# Fitting a nanobody to an acidic surface

How does a binder grip a surface where carboxylates, which are costly to take out of water, lie among hydrophobic side chains? That is the problem posed by this site, formed from helices, strands and loops of a Novosphingobium protein containing a regulator of ribonuclease activity B domain. Every structure and binding effect here is computed, not measured.

Target sequence: MALLDENAKFLKEFAEEGLDLTQIRAVEFAHVFAEPADADAFAEAAVSEDASVDILEPEDEGDPWEVAVTYELVPTAEAITAIEEKLETLAEKHNGESDGWGIYDDE

Starting nanobody: QVKLQESGGGLVQPGESLTLSCAVSVRGVIYDYMGWYRQAPGKQREMVASISKDGNTEYLDSVKGRFTVSRDNTKNTVKLQMNSLKPEDTAIYYCNAIKYPGRAWANYWGQGTQVTVSS

Predicted complex (target, then binder):
């Protein structure tokens, strides 16, 4: 199943469970790295006016470093997929992997 | 619209107990995790207790043995029993629910309820 089709399915499930997808939401894209230097390089490359970037230290030794890139946007399948694909390519360039995405609802 | 509504906060003396409750406005959804976070003035929000849909729990070290989280999947509620309260437990307590249908998640927050333990 292509990323676009999977993301459309996830969004449909969220909408059916009551999430309002017509509003601007914080959407977080997670990425994991074995080495802190790679996480730092990814985070630096991912910085933009449209996104905030957070590096999260592993909780336990041996756990990966996480870099979260958060956009504020209306969560359409097309927008999410475009960002996910862009960030996945960038993460792979720095020896990292995509680790999913999520929507925050705190209104 | 999913709404999480906390209740049960208040002002208590050290050593007393409170029970926080949180209800989710939608029925028929079983969240993968439900739990409680807190935020004291000038501090970052921190996880206090989490409970999975299967009943597995996780606690902040400083509350282990004093706090107990539980959930009722039929009523879509999560509760936090807080015993032996200390002034350092003073914070706004937020209800949280998370749904994971795959590699995506939806993370829902309540508005918070104030807990104040007098010094």

Residues are numbered sequentially along each chain, not by an antibody scheme. Each step mutates the template, meaning the best design so far.

1. Binder Ala106, in the CDR3 loop, rests against target Phe14. Suppose we introduce A106Y: what happens to binding? Result: Predicted binding decreases. Tyrosine adds contacts with target Leu19, Ile103 and Asp105, but neighbouring binder Asn107 loses its backbone hydrogen bond to target Ile103. The ring may displace the loop.

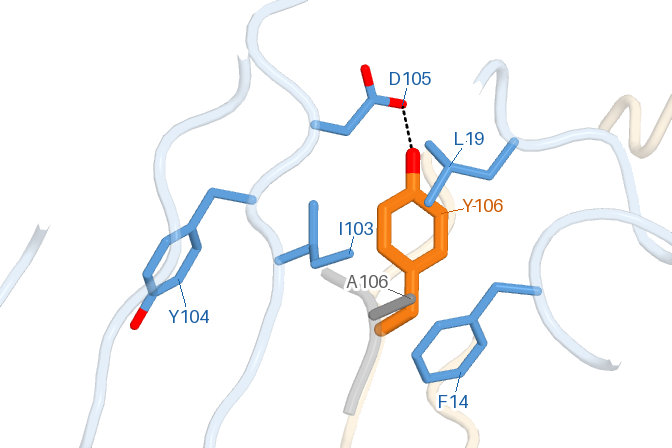
A106Y, with the old side chain gray, the new one orange, and target residues including Phe14, Leu19 and Asp105 blue. Only one of the repeated predictions is pictured each time, with dashes for its possible hydrogen bonds; a bond that most other predictions lack is treated as absent in the text.

2. Binder Arg103, in CDR3, forms salt bridges with target Glu6 and Glu84 and hydrogen-bonds to Asn7. What is the net effect of R103H? Result: A net loss in predicted binding. Histidine hydrogen-bonds to target Glu84 but makes neither salt bridge, probably because it is shorter and mostly neutral.

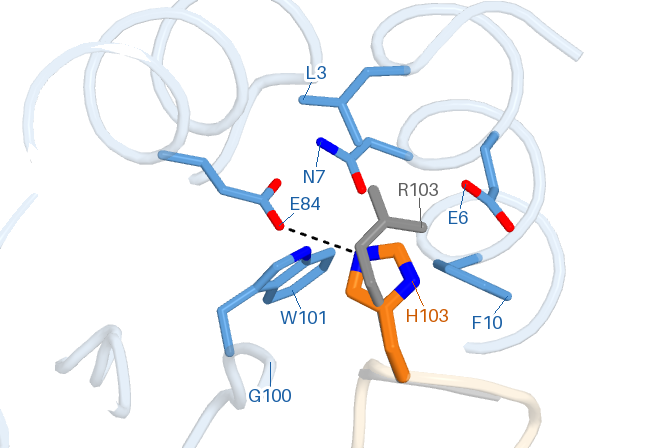
R103H with target Glu6, Asn7 and Glu84.

3. Binder Tyr100, in CDR3, has no lasting contact with the target. If you try Y100I, what do you anticipate? Result: A predicted improvement, so Y100I joins the template. Isoleucine makes no lasting contact either, leaving the gain unexplained.

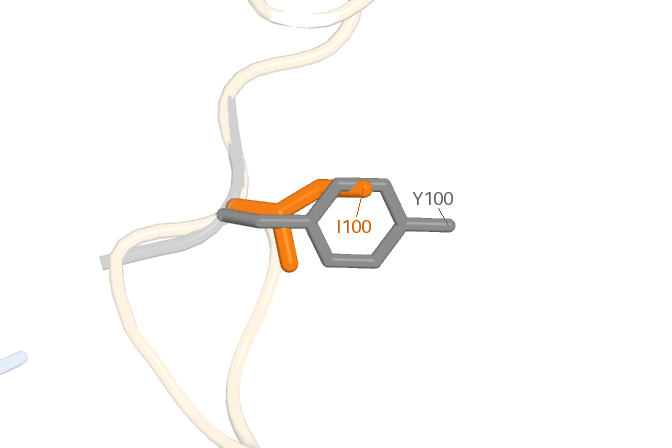
Y100I, with no target residue near enough to draw.

4. In CDR3, Lys99 touches target Glu17, while Arg103 pairs with target Glu6 and Glu84. If we swap in K99V and R103L, does the binder hold on differently? Result: Yes, its predicted hold is far weaker. No reliable bound arrangement emerges. Removing two positive charges beside acidic residues may be responsible, though their shares cannot be separated here.

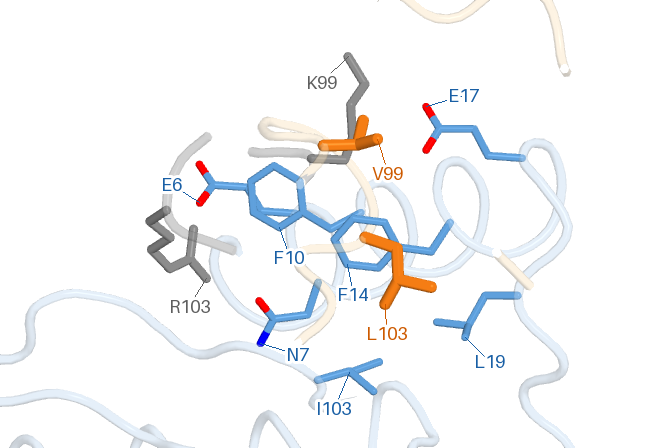
K99V and R103L laid onto the template's pose, near target Glu6, Phe10 and Glu17.

5. Binder Tyr108, in CDR3, lies against target Leu19 and Asp105, and binder Arg103 bridges the two glutamates. What happens with R103K and Y108M together? Result: Predicted binding falls sharply. The binder cannot be placed with confidence. Keeping the positive charge is not enough in this pair, but either mutation could be to blame.

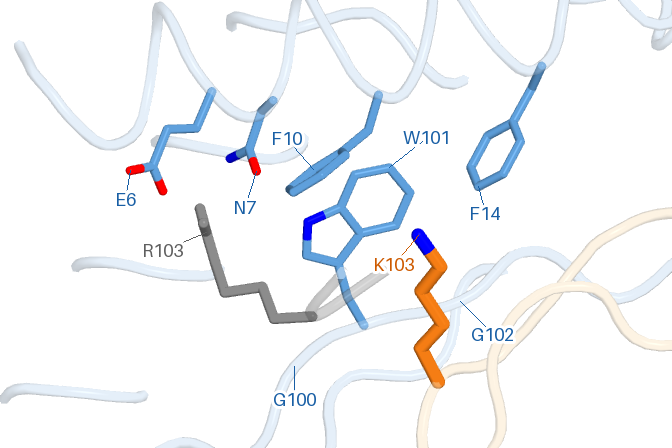
R103K laid onto the template's pose, near target Glu6, Asn7 and Phe10.

6. Binder Arg103 also leans on target Phe10 and Gly100. What is the net effect of R103N? Result: A net loss in modelled binding. Only the backbone hydrogen bond to target Trp101 survives at this position, suggesting that asparagine lacks the necessary reach and charge.

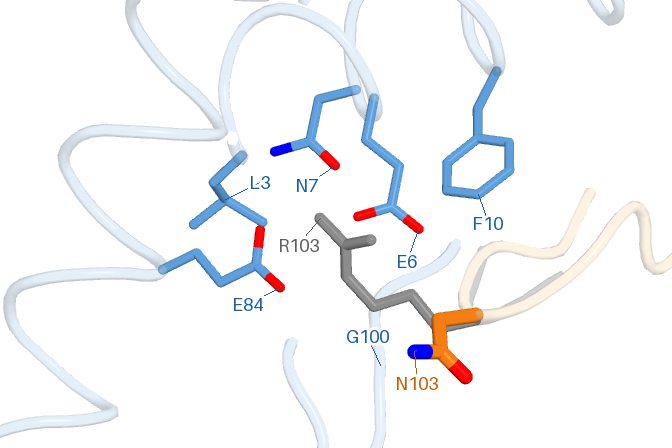
R103N with target Glu6, Phe10 and Glu84.

7. In the template, CDR3 residue Pro101 touches Phe10 and Phe14 on a target helix. What would you expect from P101Q? Result: A large predicted improvement, and P101Q enters the template. Glutamine keeps both contacts, reaches target Glu13 and hydrogen-bonds to Glu17, although binder Arg103 loses some packing against target Glu6. The added contacts or a freer backbone could explain the gain.

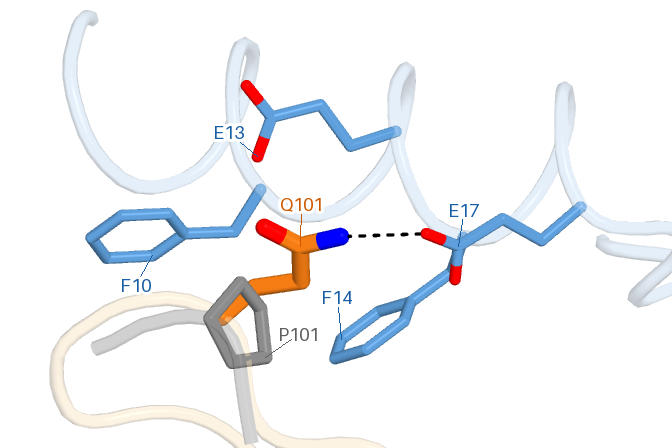
P101Q with target Phe10, Glu13, Phe14 and Glu17.

8. Binder Val29, in CDR1, sits against target Glu17. Does V29Y change the binder's hold? Result: Yes, it is predicted to loosen. Tyrosine keeps that contact and adds a hydrogen bond to the backbone of target Glu16, so the contacts do not explain the decline.

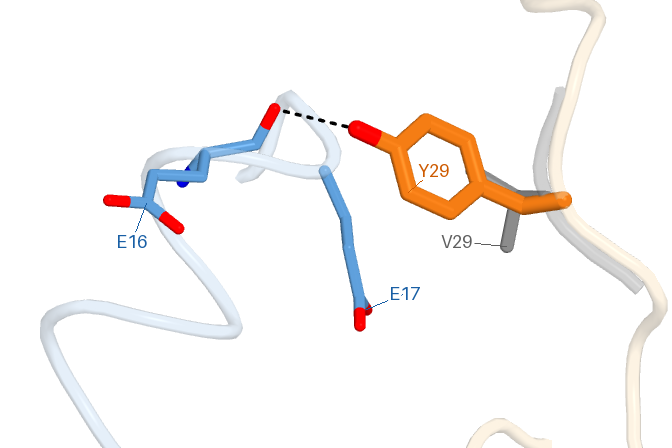
V29Y with target Glu16 and Glu17.

9. Binder Tyr108 now touches just target Asp105. Suppose we remove its hydroxyl with Y108F: what happens? Result: Predicted binding decreases. Phenylalanine contacts target Leu19 and Asp105, but the template's salt bridge between binder Lys99 and target Glu17 disappears. The hydroxyl may help organize this polar neighbourhood.

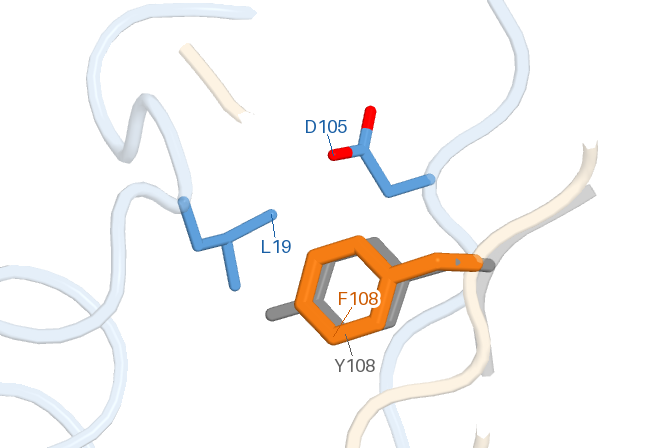
Y108F with target Leu19 and Asp105.

10. Binder Ala104, in CDR3, nestles among target Phe10, Phe14 and Trp101. What is the net effect of A104L? Result: A large loss in predicted binding. Modelling yields no dependable complex. Leucine suits aromatic neighbours chemically, but the space probably fits little more than a methyl group.

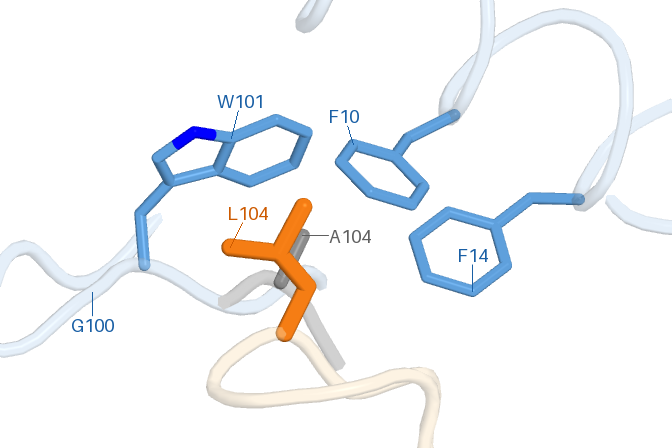
A104L with target Phe10, Phe14 and Trp101.

11. Binder Lys99 pairs with target Glu17, while CDR3 residue Asn107 makes backbone hydrogen bonds to target Ile103 and Asp105. What do you anticipate from K99H with N107R? Result: A predicted decline. Arginine preserves the backbone bonds, histidine replaces the salt bridge with a hydrogen bond, and binder Gln101 loses contact with target Phe10. The lost charge pair may contribute, but neither mutation is tested alone.

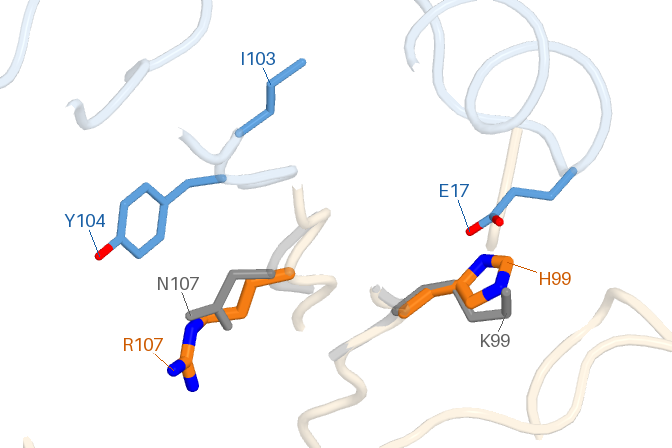
K99H and N107R with target Glu17, Ile103 and Tyr104.

12. Binder Trp105, in CDR3, covers target strand residues Glu28, Gly100, Trp101 and Gly102, and binder Tyr108 meets target Asp105. Do W105V and Y108K together alter the hold? Result: Yes, the modelled hold is much weaker. Lysine gains a salt bridge to target Asp105, but valine retains only backbone bonds, and binder Gln101 loses its hydrogen bond to target Glu17. The lost packing plausibly outweighs the new charge pair, though both mutations may cost something.

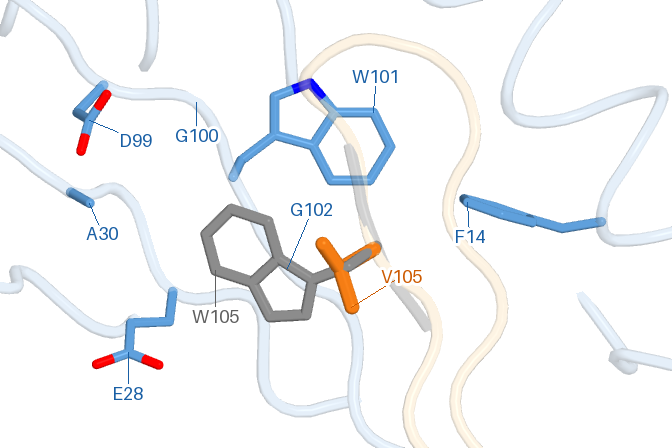
W105V with target Glu28, Gly100, Trp101 and Gly102.

13. Binder Arg103 still links target Glu6, Asn7 and Glu84. What happens if we introduce R103L alone? Result: Predicted binding drops steeply. Leucine keeps only the backbone bond to target Trp101, and a greasy side chain probably suits these polar partners poorly. This mutation could suffice to explain step 4.

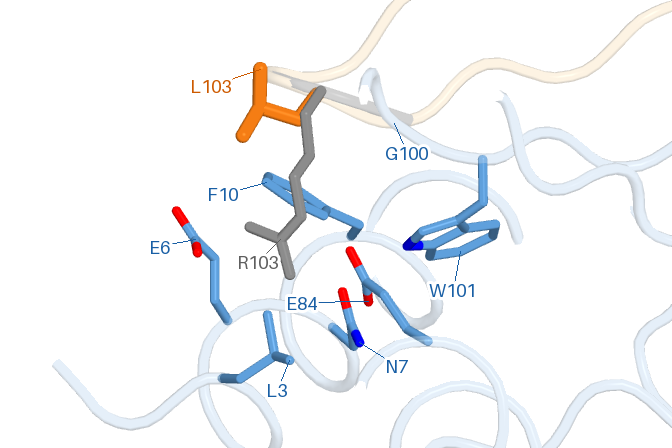
R103L with target Glu6, Asn7 and Glu84.

14. Binder Trp105 spreads across four target residues, two of them glycines. What is the net effect of W105H? Result: A net loss in computed binding. The backbone bonds persist, but histidine packs against target Gly102 alone. Glycines leave a strand's face open, and a broad ring probably covers it better.

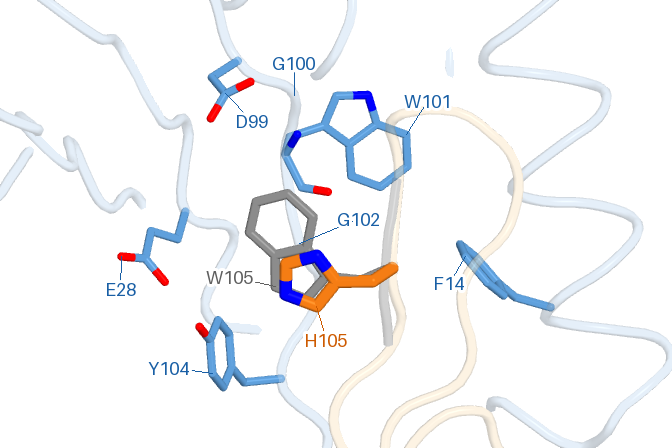
W105H with target Glu28, Gly100, Trp101 and Gly102.

15. Binder Tyr108 lies beside target Asp105. If you try Y108D, what do you expect? Result: A predicted decline. Two negative charges now sit close together. Despite new hydrogen bonds elsewhere, binder framework residue Trp109 loses contact with target Asp105 and Asp106, and binder Lys99 loses its salt bridge. Repulsion is a likely cause.

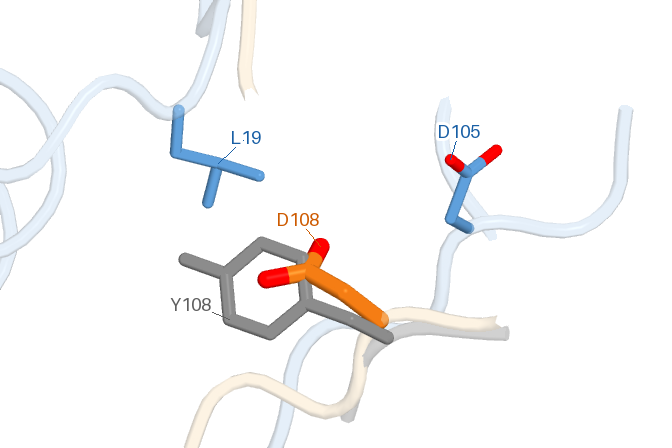
Y108D with target Leu19 and Asp105.

16. Binder Ala106 touches only target Phe14. If we swap in A106R, does the hold change? Result: Yes, it is predicted to weaken greatly. Arginine gains a salt bridge to target Asp105 and a hydrogen bond to the Phe14 backbone, yet binder Val2, Val29 and Lys99 lose packing around target Glu17 and Gly18. As with tyrosine, bulk here seems to disturb other contacts.

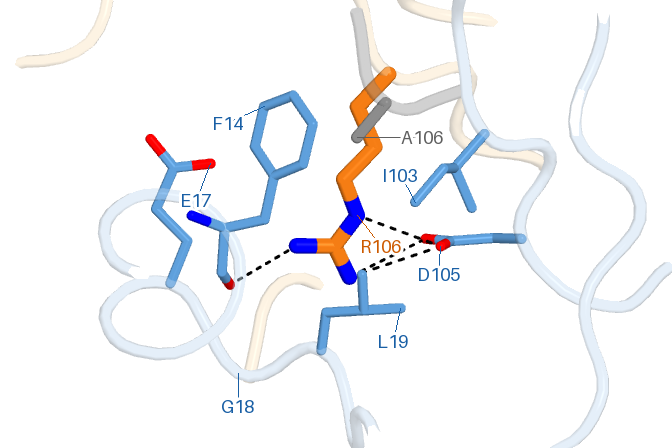
A106R with target Phe14, Glu17, Gly18 and Asp105.

17. Binder Arg103 engages target Glu6, Asn7 and Glu84 through its side chain. What happens with R103G? Result: Predicted binding decreases. The backbone bond to target Trp101 remains, but the side-chain contacts vanish and binder Gln101 leaves target Phe10. Glycine costs less than leucine, perhaps because it puts no hydrophobic bulk near the carboxylates.

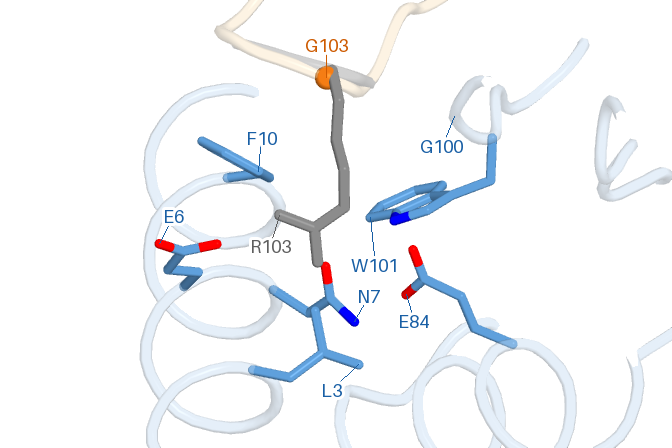
R103G with target Glu6, Asn7, Phe10 and Glu84.

18. Binder Ala104 faces the rings of target Phe10, Phe14 and Trp101. What is the net effect of A104D? Result: A large net loss in predicted binding. No trustworthy bound structure is found. Burying a carboxylate in this tight aromatic space would probably be costly.

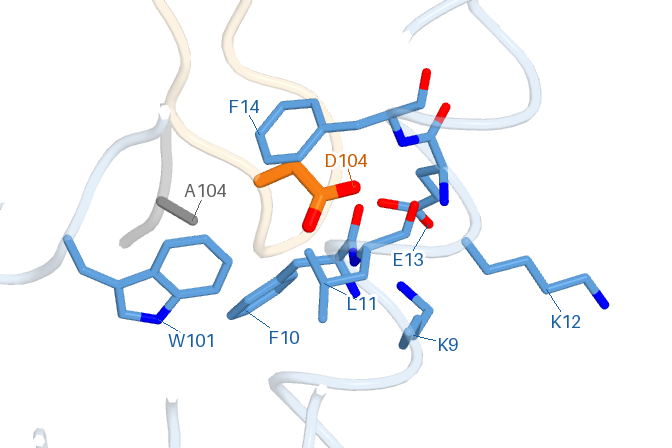
A104D laid onto the template's pose, near target Phe10, Phe14 and Trp101.

19. Binder Gln101 contacts target Phe10, Glu13, Phe14 and Glu17, while binder Asn107 pairs with the target strand and touches its Tyr104. What do you anticipate from Q101L with N107D? Result: A predicted improvement, and both enter the template. Leucine keeps the helix packing without the hydrogen bond to target Glu17, and aspartate keeps asparagine's contacts. Leucine may suit the phenylalanines better, but neither mutation can be credited separately.

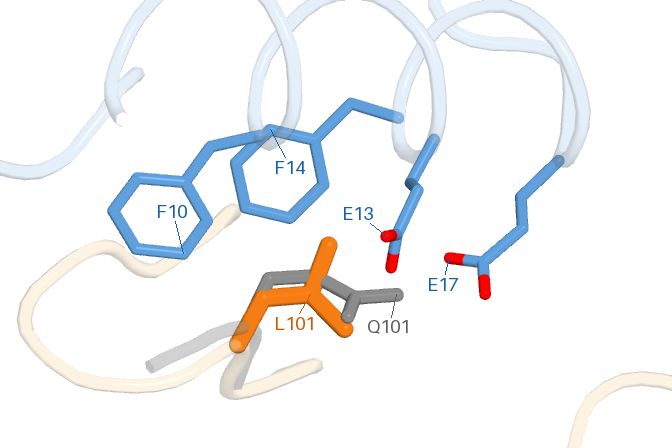
Q101L with target Phe10, Glu13, Phe14 and Glu17.

The best design carries Y100I, P101L and N107D relative to the start. It is predicted to bind far better, and its interface is modelled with confidence.

Final sequence: QVKLQESGGGLVQPGESLTLSCAVSVRGVIYDYMGWYRQAPGKQREMVASISKDGNTEYLDSVKGRFTVSRDNTKNTVKLQMNSLKPEDTAIYYCNAIKILGRAWADYWGQGTQVTVSS

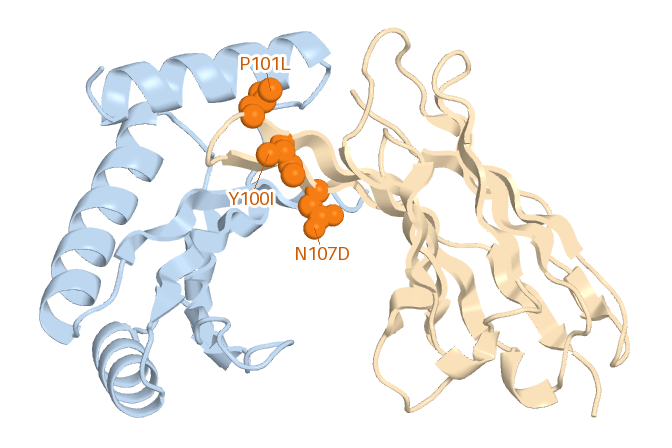
The final complex, with the target pale blue, the binder pale orange and the side chains changed from the start as orange spheres.

So what does this target want? The predictions favor a binder whose backbone at positions 103, 105, 107 and 109 pairs with target Trp101, Ile103 and Asp105. Along that stretch of the binder, they favor arginine at 103 to reach two glutamates, tryptophan at 105 to cover the glycines, small alanines at 104 and 106, and tyrosine at 108. Against the target helix, they favor glutamine or leucine over proline at binder position 101, with Lys99 and Val29 retained beside target Glu17. Binder Ile100 helps for reasons the contacts do not show, and Leu101 and Asp107 are supported only as a pair.

The predictions disfavor bulk or charge at binder positions 104 and 106, an acid at 108, and every tested replacement of binder Arg103 or Trp105. They also caution against gaining a new contact at the expense of existing ones.